# A nanobody against the flagellar protein FliL

A lone histidine stands out at this site on FliL, a bacterial flagellar protein. It sits on a helix among leucines and an isoleucine, next to an exposed strand edge.

Target sequence: MVNLARSGRILQTDMVFEGAHAETAESLKVIRPKVQHALILILSAETPESLQTLEGKEALAQRIRKALNALLKEDEKSGVKEVLFTNFIMQ

Starting nanobody: QVQLVESGGGLVQAGGSLRLSCTASGRTFSISVMAWFRQAPGKEREFLATVPWDDDPKYYMDSVKGRFTISRDKGKNTVYLQMDSLKPEDTAVYYCTALVHGGTWALYWGQGTQVTVSS

Predicted complex (target, then binder):
Amino acid sequence: MVNLARSGRILQTDMVFEGAHAETAESLKVIRPKVQHALILILSAETPESLQTLEGKEALAQRIRKALNALLKEDEKSGVKEVLFTNFIMQ
Amino acid sequence: QVQLVESGGGLVQAGGSLRLSCTASGRTFSISVMAWFRQAPGKEREFLATVPWDDDPKYYMDSVKGRFTISRDKGKNTVYLQMDSLKPEDTAVYYCTALVHGGTWALYWGQGTQVTVSS
Repeated sequence: MVNLARSGRILQTDMVFEGAHAETAESLKVIRPKVQHALILILSAETPESLQTLEGKEALAQRIRKALNALLKEDEKSGVKEVLFTNFIMQ
Repeated sequence: QVQLVESGGGLVQAGGSLRLSCTASGRTFSISVMAWFRQAPGKEREFLATVPWDDDPKYYMDSVKGRFTISRDKGKNTVYLQMDSLKPEDTAVYYCTALVHGGTWALYWGQGTQVTVSS
């Protein structure tokens, strides 16, 4: 089975990070290189199979939320509350 | 749309060196971070190294630290992987990836370049 990385495919999405507090966005900016590193690792591990379903997309959103909160040393009640995909295109 | 094109792969003897390049091209985009991965036949894809496009720290998989060096040339939208002290187990297809922002976030993969290390 061919995964996304082997096919030369593209994953394109808008991600919105909904913070529990207004300060969450600034906190993410302070640690932006770590956020960038986490995002490329998480997104690069996805396969076309995992992203074909709503459940797969929700699992991805939860993995990103957990990773960002781990970096912030917060949880969903104090850090990143939700990760939302406002569009999602795989080519 | 953005395209990633890898080059520099080939056949090399164990102990030798290769330098891989990956150039991003296309319409309006900002590179956020680039990375190298590899996949040997029958094996899972593995992470090798990342470099943020600003001058922040590079990250490496432990098994390649000291042998592989990631770098980039911002003016050419190009990332490099310098591979030294190559071993037969480094034989794989090497892929570059880029996380870019150009109105939306997008992860792009190249088509890959074959590296074969002979004994």

Numbering runs sequentially along each chain, not by an antibody scheme. All structures and binding effects here are computed and would need confirming by experiment.

That histidine is the target's H37, which accepts contacts from the binder's F47, T50 and Y59. Further along the helix, target I40 meets binder V33, A35 and L107. In CDR3, the backbones of W105 and L107 pair with the target strand at T13 and L11. Each candidate is built on the running best and compared with it.

## D56G

From what the model says, D56G likely has no effect on binding. This CDR2 aspartate rests against target P33, while glycine makes no lasting contact and binder W105 picks up target T13 and L39. The aspartate seems dispensable, but the starting design stays.

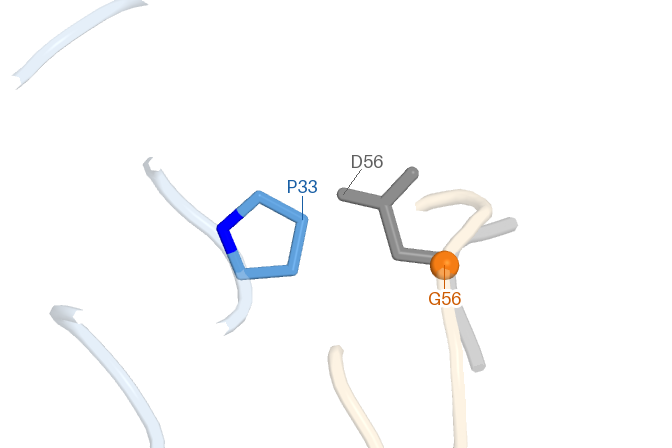
D56G near target P33, with the old side chain in gray, the new one in orange and the target in blue. The close-ups each come from a single predicted structure, whose polar contacts are dashed; some don't hold up in repeat predictions, and the text doesn't count them.

## A35V

The A35V interface is predicted to be far worse than that of the running best. The CDR1 alanine lies against target I40, and with valine the model finds no convincing docked arrangement. There is probably no room for a branched side chain, so alanine stays.

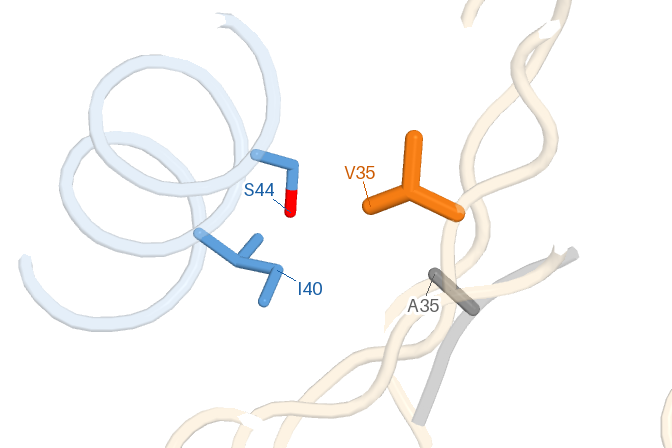
A35V with target I40 and S44.

## A106P

For the A106P variant, predicted binding strength shrinks sharply. The alanine touches target Q12 and sits between the CDR3 residues that pair with the target strand. With proline, the complex cannot be placed reliably. Its ring restricts the backbone, plausibly upsetting that pairing, and the substitution is dropped.

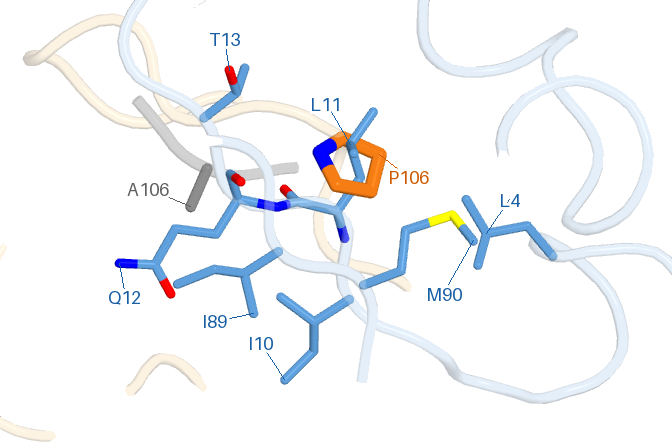
A106P laid onto the earlier design's pose, with target residues including L11, Q12 and T13.

## V33I

The V33I variant is expected to gain affinity. Valine in CDR1 contacts target Q36 and I40; isoleucine keeps both and reaches H37. The extra carbon apparently fills space along the helix, enough to outweigh binder R45 coming near the similarly charged target R9. V33I is carried forward.

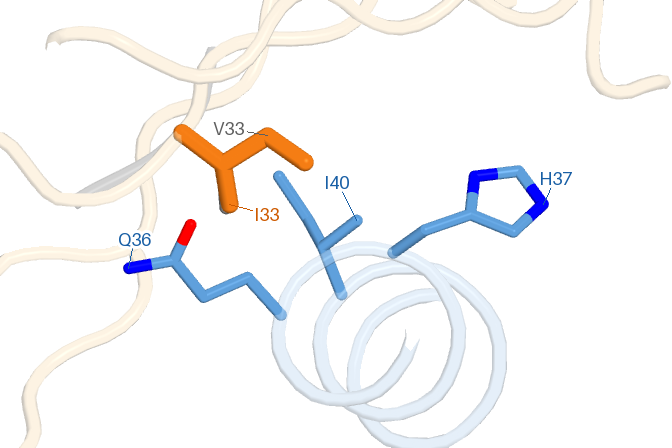
V33I with target Q36, H37 and I40.

## S32Q/Y59N

With S32Q/Y59N on the binder, predicted binding goes up. In the running best, the CDR1 serine only leans on target Q36, whereas glutamine adds a hydrogen bond, a natural match between amides. In CDR2, asparagine keeps the tyrosine's contact with target H37. Neither substitution can be credited alone, and both are kept.

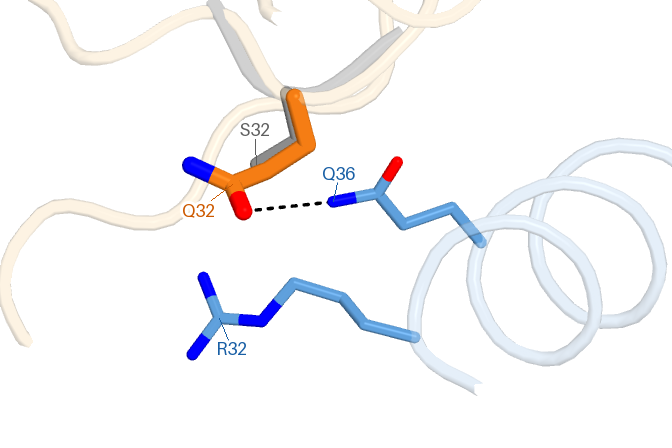
S32Q with target R32 and Q36.

## I33M/M34L

The model suggests that I33M/M34L likely diminishes binding. Methionine at binder 33 retains target H37 and I40 but misses Q36, while position 34 only grazes I40 with either residue.

Elsewhere, binder F47 leaves target H37 and L99 moves from L39 to Q36, though F37 gains L41 and T97 hydrogen-bonds to S44. The rearranged face presumably fits less well. Either substitution could be responsible, and neither is kept.

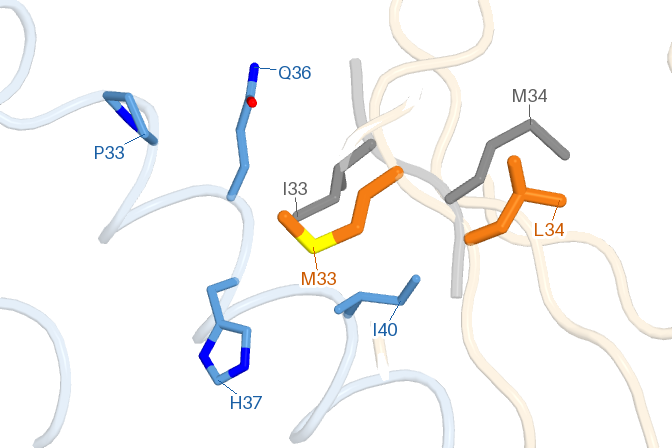
I33M/M34L with target P33, Q36, H37 and I40.

## G103R

The modelled G103R interface is about as good as that of the running best. This CDR3 glycine brushes target D14, so a salt bridge is conceivable, but arginine finds no steady partner. Glycine stays.

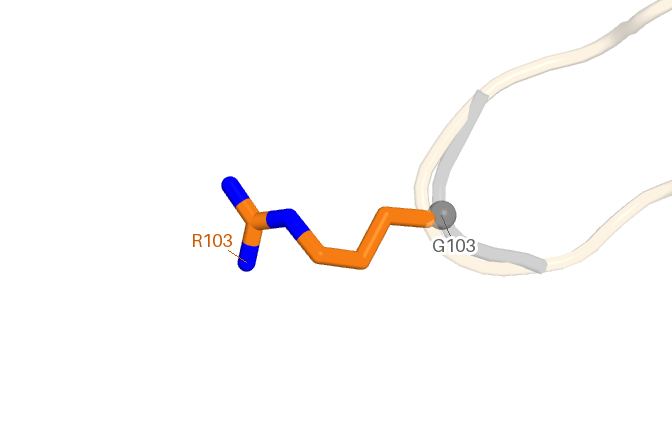
G103R, with no target residue close enough to draw.

## I33V

For the I33V variant, computed binding strength falls. Returning to valine gives up target H37, and binder Q32 stops packing against target Q36. This mirrors the earlier gain and suggests that isoleucine also supports its neighbour. I33 stays.

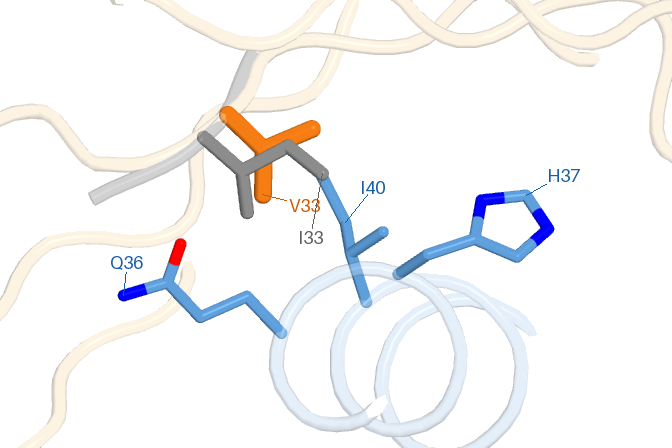
I33V with target Q36, H37 and I40.

## I33V/Y108R

The I33V/Y108R variant is predicted to lose a great deal of affinity. Valine again misses target H37. Arginine in CDR3 keeps the tyrosine's contact with target I10, but binder W105 loses L39.

Since I33V alone costs less, Y108R likely adds to the loss. A positive charge near target R9 may be unwelcome, though the contacts do not show this directly. The pair is dropped.

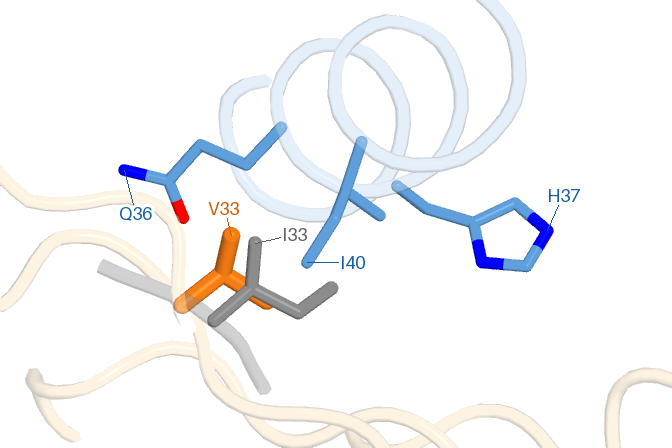
The I33V substitution of this pair, with target Q36, H37 and I40.

## P57E

P57E on the binder sends predicted binding up. The CDR2 proline hardly reaches target P33. Glutamate lies against both P33 and K34 and forms a salt bridge with the lysine, while binder P52 also settles on P33. Length and complementary charge seem to secure this end of the helix, and P57E is carried forward.

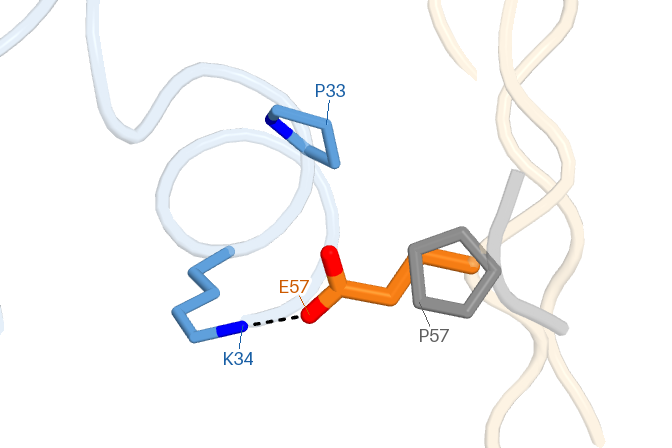
P57E with target P33 and K34.

## G103N

According to the model, G103N likely leaves binding unchanged. Asparagine skims target D14 just as glycine does. Together with the arginine result, this suggests that the side chain here contributes little. Glycine stays.

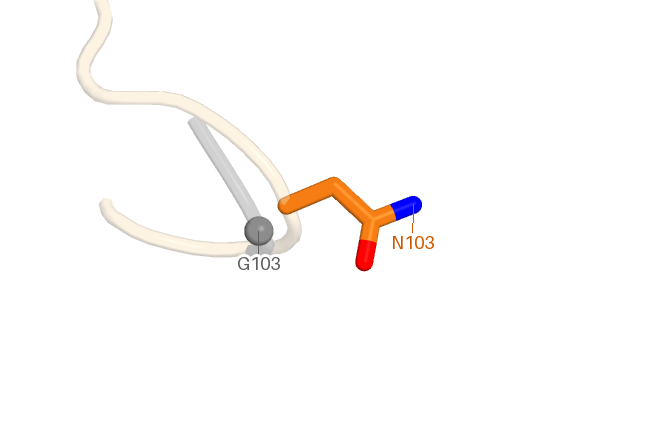
G103N, with no target residue near enough to show.

## P52A/Y108D

The P52A/Y108D interface is predicted to roughly equal that of the running best. Alanine in CDR2 still touches target P33, while aspartate trades the tyrosine's contact with target I10 for a salt bridge to R9.

Binder T97 gains target I40, but Q32 loses its hydrogen bond to Q36, E57 its packing on K34, and W105 its contact with L39. Gains and losses may cancel, and the pair is not adopted.

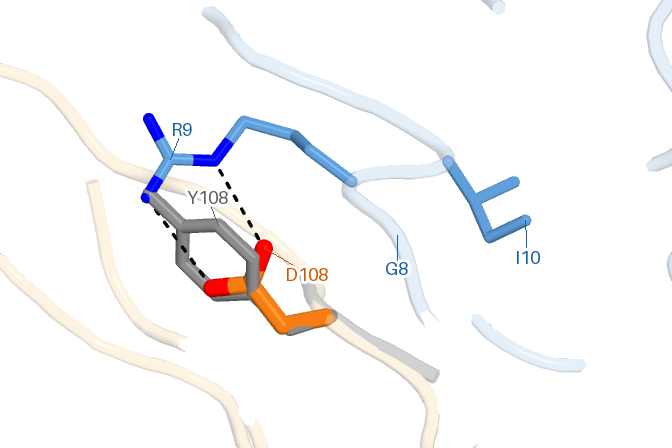
The Y108D substitution of this pair, with target G8, R9 and I10.

## I33A

For the I33A variant, modelled binding strength drops steeply. Alanine loses target H37 and scarcely reaches Q36 or I40. Binder L107 lets go of I40 and L99 shifts from L39 to Q36. New contacts from binder F37 to target I40, and from Q111 to S7, do not compensate.

Alanine, valine and isoleucine thus improve in order of size, as expected if a hollow needs filling. I33 stays.

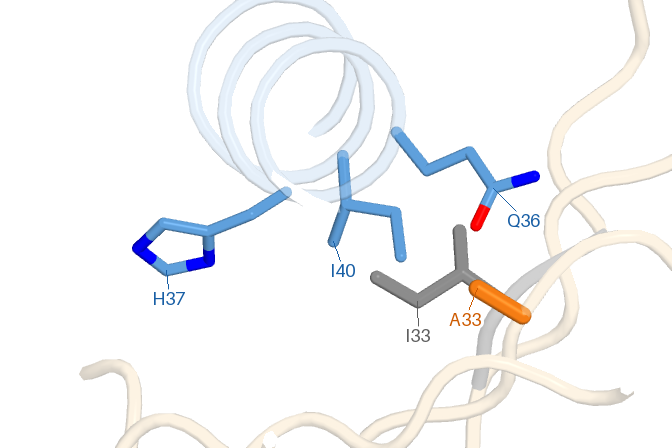
I33A with target Q36, H37 and I40.

## E57A/N59Y

The E57A/N59Y variant is expected to lose much of its affinity. Alanine gives up the packing on target P33 and K34 along with the salt bridge, and binder P52 also leaves P33. The restored tyrosine touches target H37, as asparagine does. The lost glutamate is a plausible cause given the P57E result, but the tyrosine's share is unknown. Neither is kept.

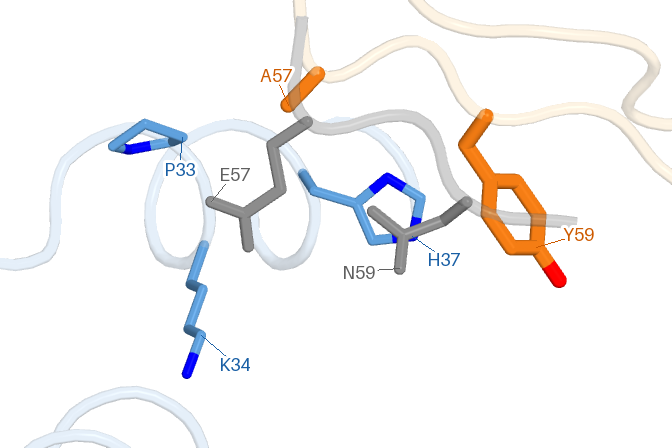
E57A/N59Y with target P33, K34 and H37.

## T50I/L107Y

With T50I/L107Y on the binder, predicted binding is far down. T50 in CDR2 packs against target H37 and hydrogen-bonds to it. L107 in CDR3 pairs with the backbone of target L11 and nestles against I40, L43 and S44.

The variant yields no trustworthy complex. Isoleucine removes a hydrogen-bonding hydroxyl and tyrosine may be too bulky, but the effects cannot be separated. Both are dropped.

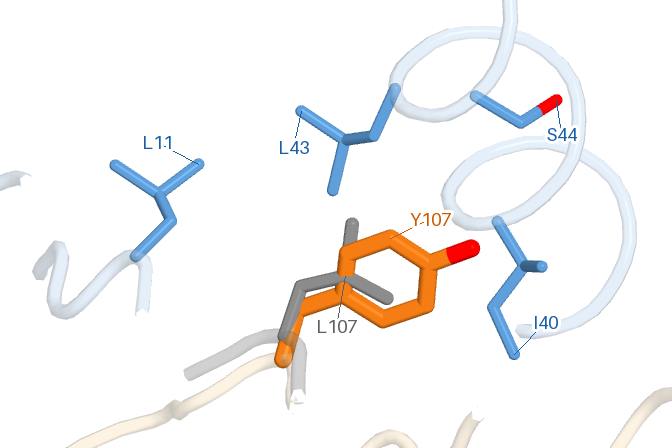
The L107Y substitution of this pair, with target L11, I40, L43 and S44.

## P52A

From what the model says, P52A alone likely makes no difference to binding. Alanine preserves the contact with target P33, although binder E57 no longer packs on K34. The proline ring seems unnecessary, which implies that Y108D was also roughly neutral in the earlier pair. P52 stays.

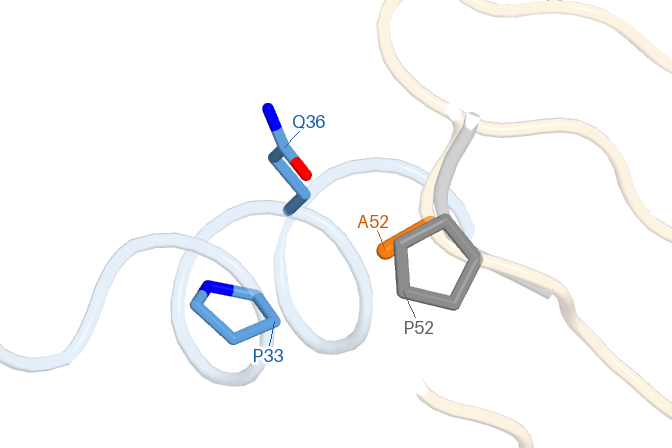
P52A with target P33 and Q36.

## W105V

The W105V interface is predicted to be worse than that of the running best. Valine keeps the backbone hydrogen bond to target T13 and the contact with M15, but loses the tryptophan's packing on T13 and L39. Binder L99 also loses L39, and Q32 its packing on Q36. The broad indole seems to span strand and helix as valine cannot, so W105 stays.

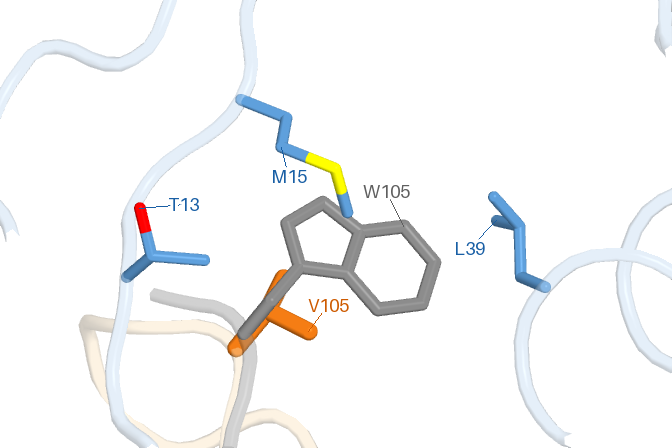
W105V with target T13, M15 and L39.

## What this target wants

The best design overall carries S32Q/V33I/P57E/Y59N. It is predicted to bind far better than the start, with moderate confidence in the modelled interface.

Final nanobody: QVQLVESGGGLVQAGGSLRLSCTASGRTFSIQIMAWFRQAPGKEREFLATVPWDDDEKNYMDSVKGRFTISRDKGKNTVYLQMDSLKPEDTAVYYCTALVHGGTWALYWGQGTQVTVSS

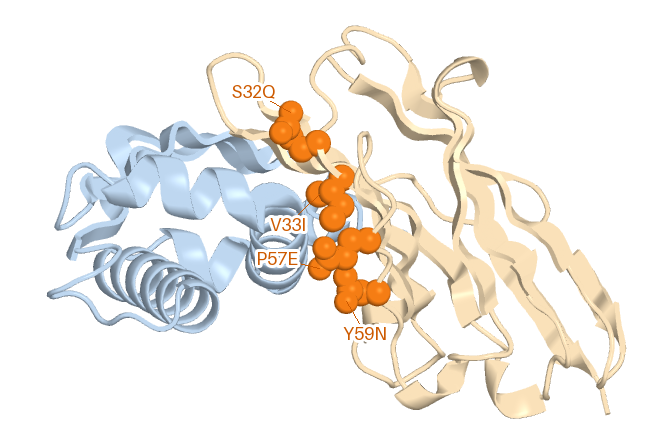
The final complex, with the target in pale blue, the binder in pale orange and the side chains that differ from the start as orange spheres.

Along the target helix, the predictions favor a close hydrophobic fit: isoleucine at binder 33 against Q36, H37 and I40, and a small alanine at 35. They also favor glutamate at 57, opposite target K34. Glutamine at 32 and asparagine at 59 are supported as a pair. Binder T50 offers target H37 a hydrogen bond, and L107 covers I40, L43 and S44, though these two were only changed together.

At the strand edge, the predictions favor a CDR3 backbone that pairs with target L11 and T13, with tryptophan at 105 reaching across to L39. Binder positions 52, 56 and 103 tolerate the substitutions tried, as 108 seems to tolerate aspartate, but a new salt bridge need not bring a gain.

The changes to avoid, by these predictions, are shrinking binder 33 or 105, branching at 35, proline at 106, the T50I/L107Y combination and probably a positive charge at 108.